# Designing an Antibody Fv Against a DUF7668 Domain

An exposed tyrosine on a β-strand sits at the heart of this site, offering a binder both a flat aromatic ring and a polar hydroxyl. It belongs to a bacterial protein containing a DUF7668 domain. The binder is an antibody Fv, a VH paired with a VL. Every verdict on binding below, like every structure, comes from computation and not from laboratory measurement.

Target: MQRPSLDAAEADIIAFARAWVRFAAQHGLDEALGLIDRRDSDPPWSEAFVRAMSDDHFGDCQTCVITDPDAFSDLGVFAYRYNDDSGFAVDHDLAMNHQRSDFTAQFVFSKTPHGYAIYLEDIHVL

Starting design: VH: QVQLQQSGPELEKPGASVKISCKASGYTSKYLLINWVKQSHGKSLEWIGLISIDREITSYNQKFRGKATLTVDKSSSTAYMDLLSLTSEDSAVYFCARGLGGPSELDYWGSGTPVTVSS VL: DIELTQSPAIMSASPGEKVTMTCSASSSVSYIHWYQQKSGTSPKRWIYDTSKLESGVPGRFSGSGSGNSYSLTISSVEAEDDATYYCQQALQAPITFGSGTKVEIK

The predicted pose of the binder on its target:
């Protein structure tokens, strides 16, 4: 997966987030996390961490995984600009366990001299 | 449930600026987005943009870049919209509306702030 | 931008009549929302996700459609249905609304 350049259109930012969610569904979250960056302040993202979060929401979920977003026509994806022009936030709705869910993944795309640093900021229930 | 309280009617002259407010209460999510919508007399609704009180993010309709500026005061949970260089075409009712987790969920609307621009 | 075209712009109906209004999108969308606005008030979300009624919406209302074409139907209008109805898409920024259908009940 190629990261968007600093002069990329907003649509390219959204396309990266979509492609990342698809990759996570196809190859697993741990491999997808290797395609983006991590901060010391981030949650300890892992397959086990997201599964534990999903079990709390769905109950006894034995295979709580992100589902390929292309299987669903109504998953919203929206980009927001930070007020200081430091980058974008992207919200991508998630399907999980082959069904629509109330979970949303939030990404941060932070400008650096070399392109965007990209973080998984949160996965939350709306 | 969220409550959105908008500031009162405004009457201004062409070339002036106006600042209108939308105070949010009863929300618990840091992902609350305040959307702004323009309704001209006899015309459809136009989305201006959105702002988060807690996350300091915005999104603007390109049509309103340079016309509208969205800001927040976190301590009072209040979103603001400044309309610049007013013309008669800016005369409208301006609504704020809640987007919960995204702009697609405009499920609660403020009562609207009428703005009249008259020479 | 995705343009939403509503038809008719204005219609009159007597109590008990069935009314149908349409919303056409300039490109395919997956779903739309409908809003009711009474004179002098703010819009209220009325039907969401094409066909789901908001809490408190009377069962005489229904929504349907897919792709480029959507409709709102009132099976038997009542006096309190006198309002303007707007459709909305929010799959892409900017969020866009239809021009509205004003329903006048005689």
């Amino acid at each position: 997966m190629q990261r968007p350049s600093l002069d990329a259109a907003e649509a390219d930012i959204i396309a990266f987030a979509r492609a990342w969610v698809r990759f996570a569904a196809q190859h697993g979250l741990d491999e997808a996390l290797g395609l983006i960056d991590r901060r010391d302040s981030d949650p300890p993202w892992s397959e086990a961490f997201v599964r534990a979060m999903s079990d709390d929401h769905f109950g006894d979920c034995q295979t709580c995984v992100i589902t390929d977003p292309d299987a669903f026509s109504d998953l919203g994806v929206f980009a927001y600009r930070y007020n200081d022009d430091s980058g974008f936030a992207v919200d991508h709705d998630l399907a999980m366990n082959h069904q629509r869910s109330d979970f949303t993944a939030q990404f941060v795309f932070s400008k650096t001299p070399h392109g965007y640093a990209i973080y998984l900021e949160d996965i939350h229930v709306l | 449930q969220v409550q959105l309280q908008q500031s009162g009617p405004e009457l201004e002259k062409p070339g002036a600026s106006v600042k209108i407010s939308c105070k949010a209460s009863g929300y618990t999510s840091k992902y609350l987005l305040i959307n702004w919508v323009k309704q001209s007399h006899g015309k459809s609704l136009e989305w201006i943009g959105l702002i988060s009180i807690d996350r300091e993010i915005t999104s603007y309709n390109q049509k309103f870049r340079g016309k509208a500026t969205l800001t927040v005061d976190k301590s009072s949970s209040t979103a603001y919209m400044d309309l610049l260089s007013l013309t008669s075409e800016d005369s409208a009712v301006y609504f704020c509306a809640r987007g919960l987790g995204g702009p697609s969920e405009l499920d609660y609307w403020g009562s609207g702030t009428p703005v009249t621009v008259s020479s | 931008d995705i343009e939403l075209t509503q038809s008719p712009a204005i219609m009159s109906a007597s109590p008990g009549e069935k009314v149908t209004m349409t919303c056409s999108a300039s490109s395919s969308v997956s779903y739309i929302h409908w809003y009711q606005q009474k004179s002098g008030t703010s819009p209220k979300r009325w039907i969401y996700d094409t066909s789901k009624l908001e809490s408190g919406v009377p069962g005489r209302f229904s929504g349907s459609g897919s792709g480029n074409s959507y409709s709102l139907t009132i099976s038997s209008v009542e006096a309190e249905d006198d309002a303007t109805y707007y459709c909305q898409q929010a799959l892409q920024a900017p969020i866009t609304f239809g021009s509205g259908t004003k329903v006048e009940i005689k």

Residues are numbered sequentially along each chain. The tyrosine is Y80 of the target. In the starting model, three VH residues rest against it: L33 from CDR-H1, and L50 and I57 from CDR-H2. Nearby, P103 of CDR-H3 and A93 of CDR-L3 cover the target's F78. Charge surrounds this aromatic pair: the target presents acidic D91, D93, D102, E121 and D122, but also basic R81 and R100. VH R55 forms a salt bridge with D91, VH Y31 hydrogen-bonds to D122, and VH T58 pairs backbone to backbone with R81.

Each round tests its changes on the working design, which is replaced only when a variant ranks higher.

Round 1. The change is R55N in CDR-H2 of VH. R55 holds the salt bridge with target D91. Predicted affinity falls, and the working design keeps R55. The model finds no dependable position for N55. Asparagine is polar but uncharged, so it cannot replace the ionic pairing, which probably accounts for the loss.

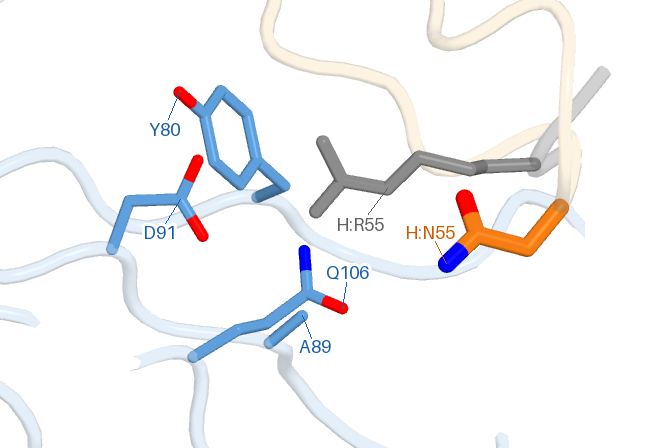
VH R55N beside target residues Y80, A89, D91 and Q106, with the old side chain in gray, the new one in orange and the target in blue. Dashes in these pictures mark polar contacts in a single prediction; the text counts only contacts that most of the models share.

Round 2. Next comes I57Y, also in CDR-H2. I57 lies against target Y80, R81 and Y82. The change is computed to be favorable, and Y57 enters the working design. The new tyrosine covers Y80, Y82 and A89 and hydrogen-bonds to Q106. Around it, VH R55 exchanges D91 for a salt bridge with E121 and a hydrogen bond to Q106, while the backbone of framework residue L70 hydrogen-bonds to N83. A likely reason is that tyrosine combines an aromatic surface with a polar group, where isoleucine has only a greasy one.

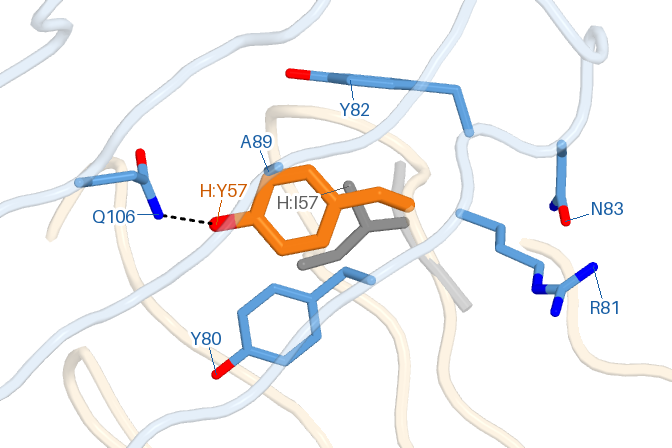
VH I57Y among target residues Y80, R81, Y82, N83, A89 and Q106.

Round 3. G101N places a side chain in CDR-H3, where G101 only grazes target H124 and L126. The change is predicted to be tolerated, with no real difference in rank, so the working design retains glycine. N101 makes fuller contact with the same two residues. The contacts do not explain why this extra surface earns nothing.

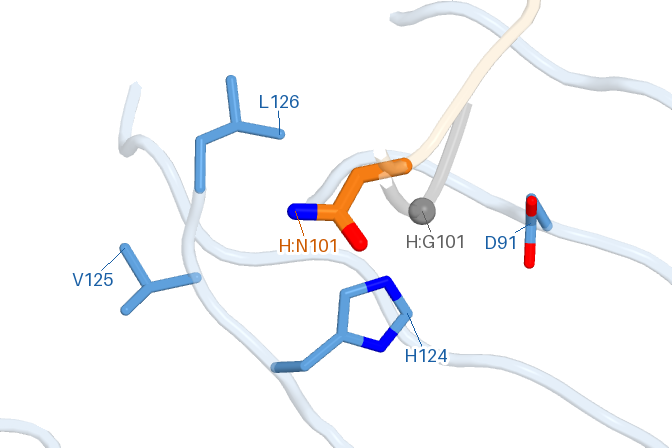
VH G101N near target residues D91, H124, V125 and L126.

Round 4. Y57N returns to the CDR-H2 position that now contacts Y80, Y82 and A89 and hydrogen-bonds to Q106. The variant ranks far lower, and Y57 stays. N57 has no reliable modelled placement. Asparagine can hydrogen-bond but has no aromatic ring to lay against the target's tyrosines, a probable cause of the drop.

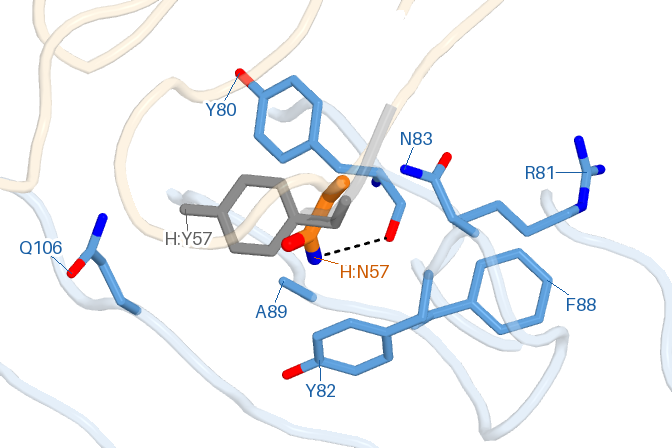
VH Y57N with target residues Y80, R81, Y82, N83, F88, A89 and Q106.

Round 5. Three changes arrive together: Y31L in CDR-H1 and R55N in CDR-H2 of VH, and L91Y in CDR-L3 of VL. Y31 hydrogen-bonds to D122 and lies against D122 and H124; R55 contacts E121 and Q106; VL L91 rests on D74. Together they are predicted to be severely damaging, and none is kept. No replacement is placed with confidence. Leucine cannot make tyrosine's hydrogen bond and asparagine cannot make arginine's salt bridge, so both losses may contribute, but the shares cannot be separated.

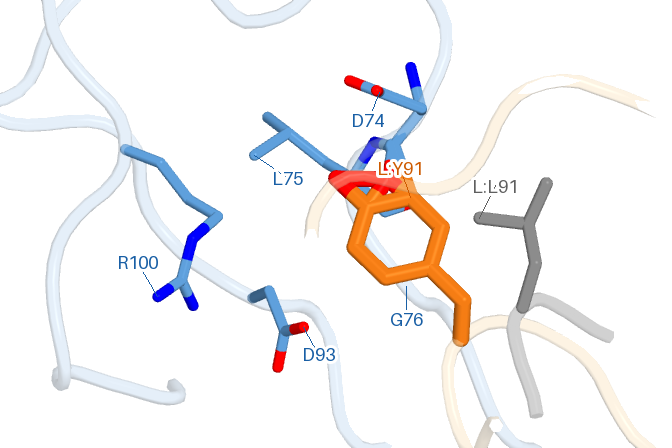
VL L91Y, one of the three changes, near target residues D74, L75, G76, D93 and R100.

Round 6. Y31L appears again, now with S104T in CDR-H3 of VH and L91F in CDR-L3 of VL. Y31 and L91 have the contacts just described, while S104 has no lasting contact with the target. Predicted affinity is far lower, and the working design is unchanged. All three new side chains lack a trustworthy position. Losing the Y31 hydrogen bond is again a plausible contributor, though the combination does not isolate it.

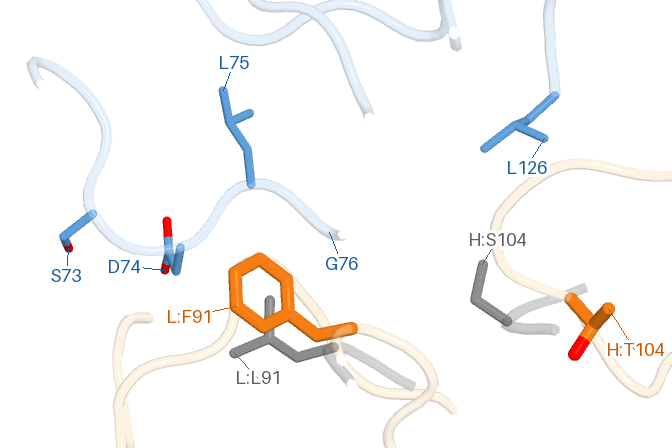
VL L91F and VH S104T with target residues S73, D74, L75, G76 and L126.

Round 7. P103I swaps one nonpolar CDR-H3 residue for another. P103 covers target F78. The change is computed to be unfavorable, and proline remains. I103 leaves F78 and merely skims R100 and D102, although VL D49 gains a salt bridge with R100. Isoleucine has no polar or charged group to offer its new neighbors, which may be why the move does not pay.

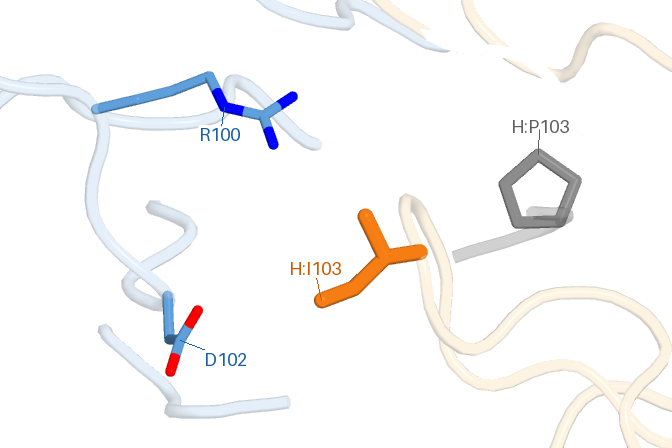
VH P103I beside target residues R100 and D102, with the old binder laid onto the new pose.

Round 8. Y57F removes a single hydroxyl from the CDR-H2 residue that touches Y80, Y82 and A89 and hydrogen-bonds to Q106. Predicted affinity falls steeply, so Y57 is retained. F57 is not confidently placed. Phenylalanine keeps the ring but cannot form the bond to Q106, which suggests that the ring alone is not enough here.

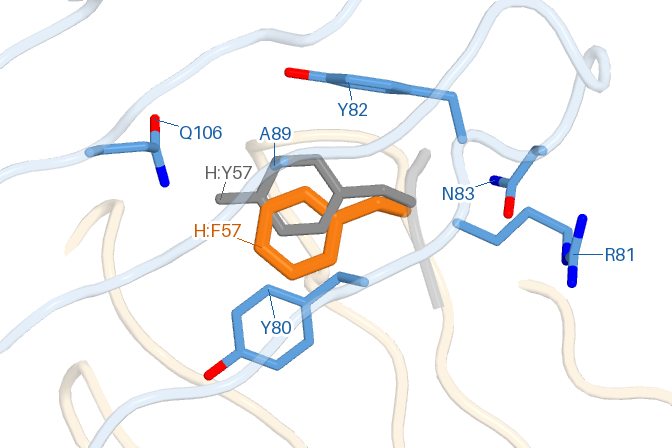
VH Y57F among target residues Y80, R81, Y82, N83, A89 and Q106.

Round 9. R55I puts a nonpolar side chain where R55 forms a salt bridge with target E121 and a hydrogen bond to Q106. The variant ranks far lower; arginine stays. The model cannot settle I55. With neither charge nor hydrogen-bonding ability, isoleucine is probably a poor partner for this polar pair.

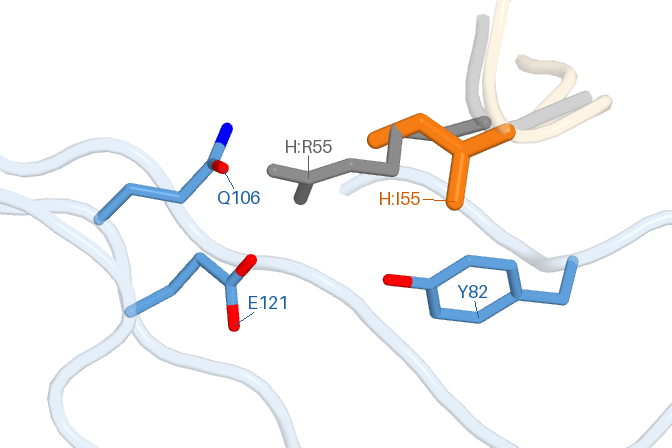
VH R55I near target residues Y82, Q106 and E121, with the variant laid onto the earlier design's pose.

Round 10. R55Y tries a large side chain that can still hydrogen-bond, again in place of the arginine that engages E121 and Q106. This too is predicted to be highly damaging, and the working design stands. Y55 has no clear modelled position. Tyrosine has size and a polar group but no positive charge, so the missing pairing with E121 is the likeliest explanation.

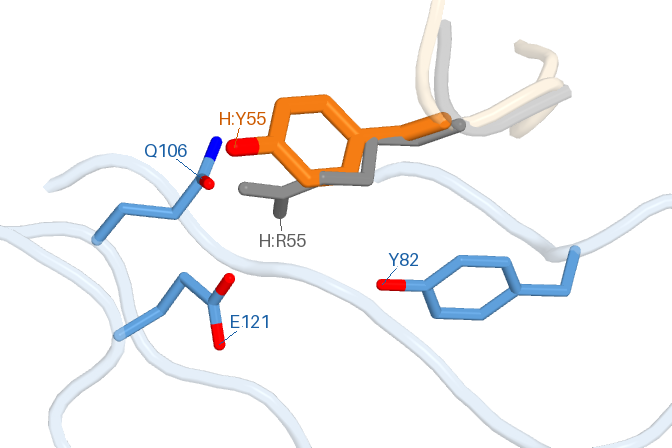
VH R55Y near target residues Y82, Q106 and E121, with the variant laid onto the earlier design's pose.

Round 11. T58R moves to the neighboring CDR-H2 residue. T58 pairs backbone to backbone with target R81, and its side chain also hydrogen-bonds to the R81 backbone. Predicted affinity is much lower, and threonine is kept. R58 cannot be placed reliably. A long, positive side chain next to the target's own arginine probably brings both crowding and repulsion.

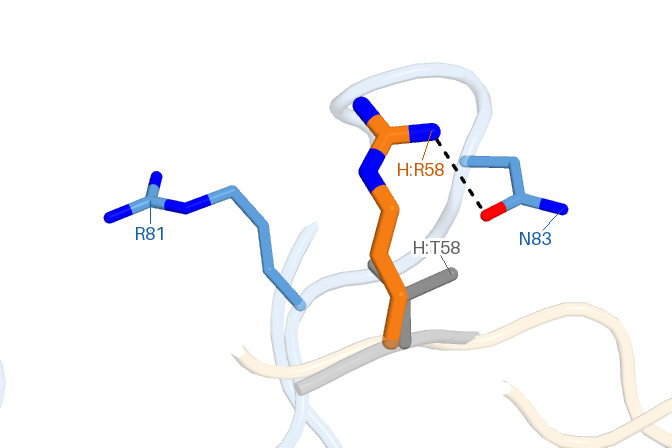
VH T58R with target residues R81 and N83.

Round 12. T58S acts at the same position, trimming threonine to a smaller residue that retains the hydroxyl. T58 still has its two hydrogen bonds to R81. The variant ranks higher, and S58 joins the working design. The backbone pairing with R81 survives, while the serine side chain now hydrogen-bonds to N83. The backbone of VH E56 gains a bond to N83 as that of L70 loses one. Serine's smaller size may let its hydroxyl reach N83.

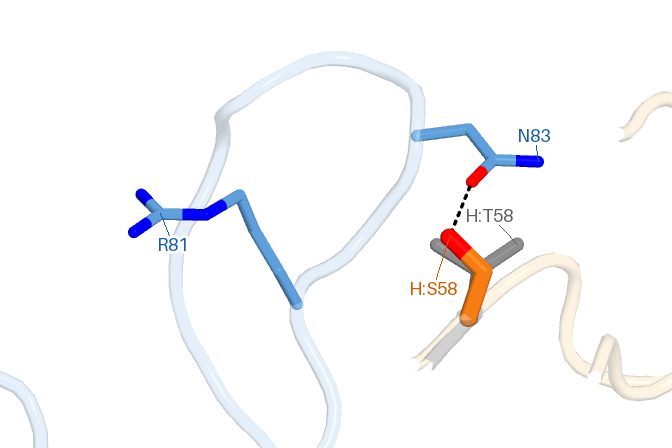
VH T58S with target residues R81 and N83.

Round 13. E56L and Y57H in CDR-H2 are combined with A93P in CDR-L3 of VL. E56 bonds to N83 through its backbone, Y57 has its contacts with Y80, Y82, A89 and Q106, and VL A93 touches F78. The set is computed to be strongly unfavorable, and all three original residues remain. None of the new ones has a dependable position. Histidine lacks tyrosine's hydroxyl, which may matter, but blame cannot be divided among the three.

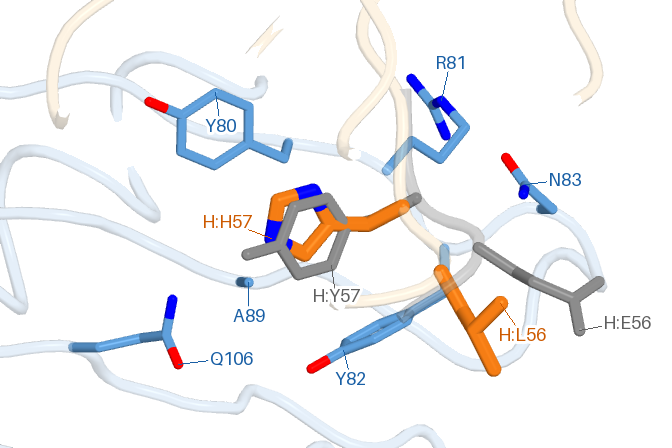
VH Y57H and E56L among target residues Y80, R81, Y82, N83, A89 and Q106.

Round 14. G102R gives CDR-H3 a long, charged side chain where G102 only brushes target L126. The change is predicted to be advantageous, and R102 is carried forward. It forms a salt bridge with D93 and hydrogen-bonds to the backbone of D102, despite lying close to the target's similarly charged R100. The E56 backbone bond gained in round 12 disappears. Attraction to D93 probably outweighs these costs.

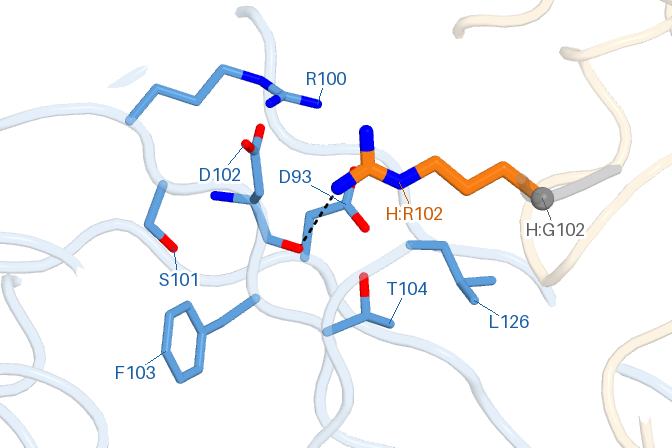
VH G102R near target residues D93, R100, S101, D102, F103, T104 and L126.

Round 15. Three VH changes come together: L32V in CDR-H1, D54E in CDR-H2 and P103R in CDR-H3. L32 and D54 have no lasting target contact; P103 covers F78. Predicted affinity rises, and all three enter the working design. V32 and E54 still make no steady contact, but R103 forms a salt bridge with D102. R102 moves away from R100 and now also touches G76, F78 and D91, while VL S30 loses its contact with D74. The new charge pairing is a plausible source of the gain, though no variant isolates it.

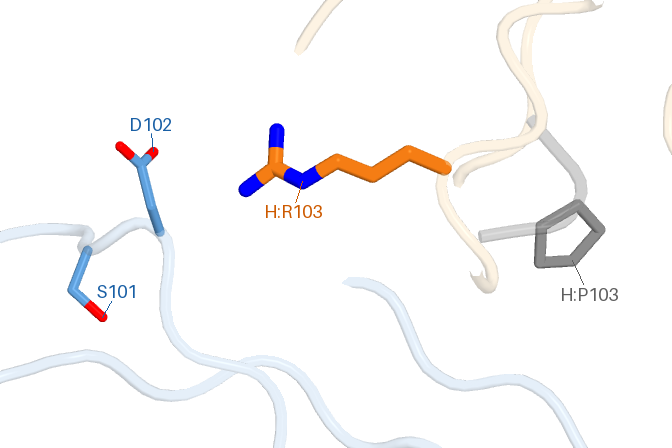
VH P103R beside target residues S101 and D102, with the old binder laid onto the new pose.

Round 16. L33R introduces a positive charge in CDR-H1, where L33 rests against target Y80. The variant ranks lower, and leucine stays. R33 does hydrogen-bond to Y80 and form a salt bridge with D91, and VH K30 gains one with D122. However, Y57 loses its bond to Q106, R102 its contact with D91, and VL L91 its backbone pairing with V77. The new ionic contacts probably do not repay this disruption.

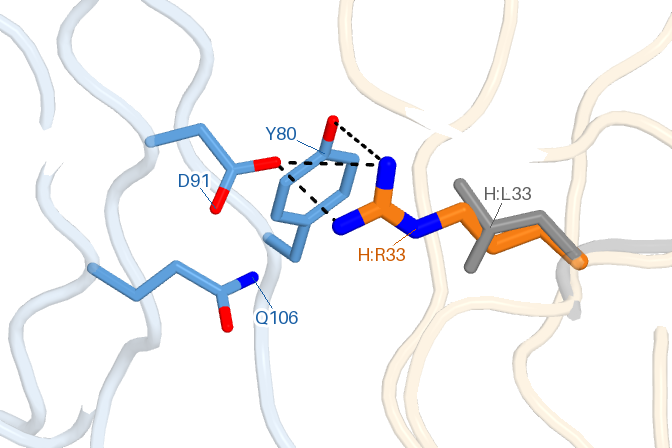
VH L33R with target residues Y80, D91 and Q106.

The overall best is therefore the design from round 15. It carries L32V, D54E, I57Y, T58S, G102R and P103R in VH, with VL unchanged, and it ranks far higher than the starting design in the predictions.

Final design: VH: QVQLQQSGPELEKPGASVKISCKASGYTSKYVLINWVKQSHGKSLEWIGLISIEREYSSYNQKFRGKATLTVDKSSSTAYMDLLSLTSEDSAVYFCARGLGRRSELDYWGSGTPVTVSS VL: DIELTQSPAIMSASPGEKVTMTCSASSSVSYIHWYQQKSGTSPKRWIYDTSKLESGVPGRFSGSGSGNSYSLTISSVEAEDDATYYCQQALQAPITFGSGTKVEIK

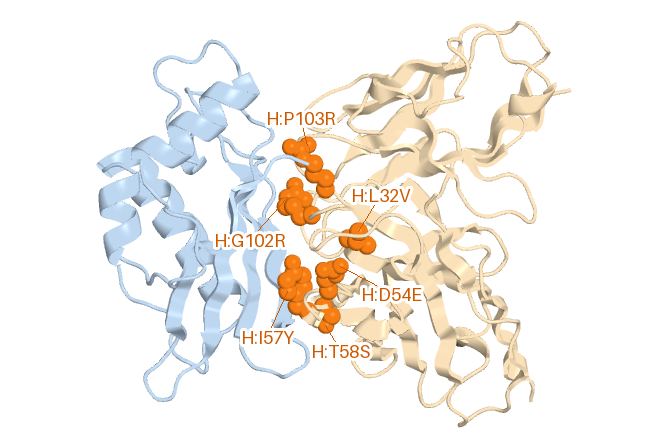
The whole final complex, with the target in pale blue, the binder in pale orange and the side chains that differ from the start as orange spheres.

What does this target want from a binder? The predictions favor an aromatic, hydroxyl-bearing side chain at VH 57: isoleucine, asparagine and phenylalanine all fare worse than tyrosine, and histidine was tried only in company. At VH 55 they favor arginine, since no neutral substitute holds up. VH 58 calls for a small hydroxyl residue, serine ahead of threonine, and not a bulky cation beside R81. VH 33 is better nonpolar against Y80.

In CDR-H3, arginine at 102 suits the acidic D93. Arginine at 103 appears to suit D102, but its benefit is entangled with L32V and D54E. Position 101 seems indifferent to asparagine. VH Y31 and VL L91 look worth preserving, although they were changed only in combinations.

The main things to avoid are removing the positive charge at 55, stripping either the ring or the hydroxyl from 57, and assuming that every added salt bridge helps. Positive charge is predicted to pay where it meets an acid without disturbing the contacts around Y80.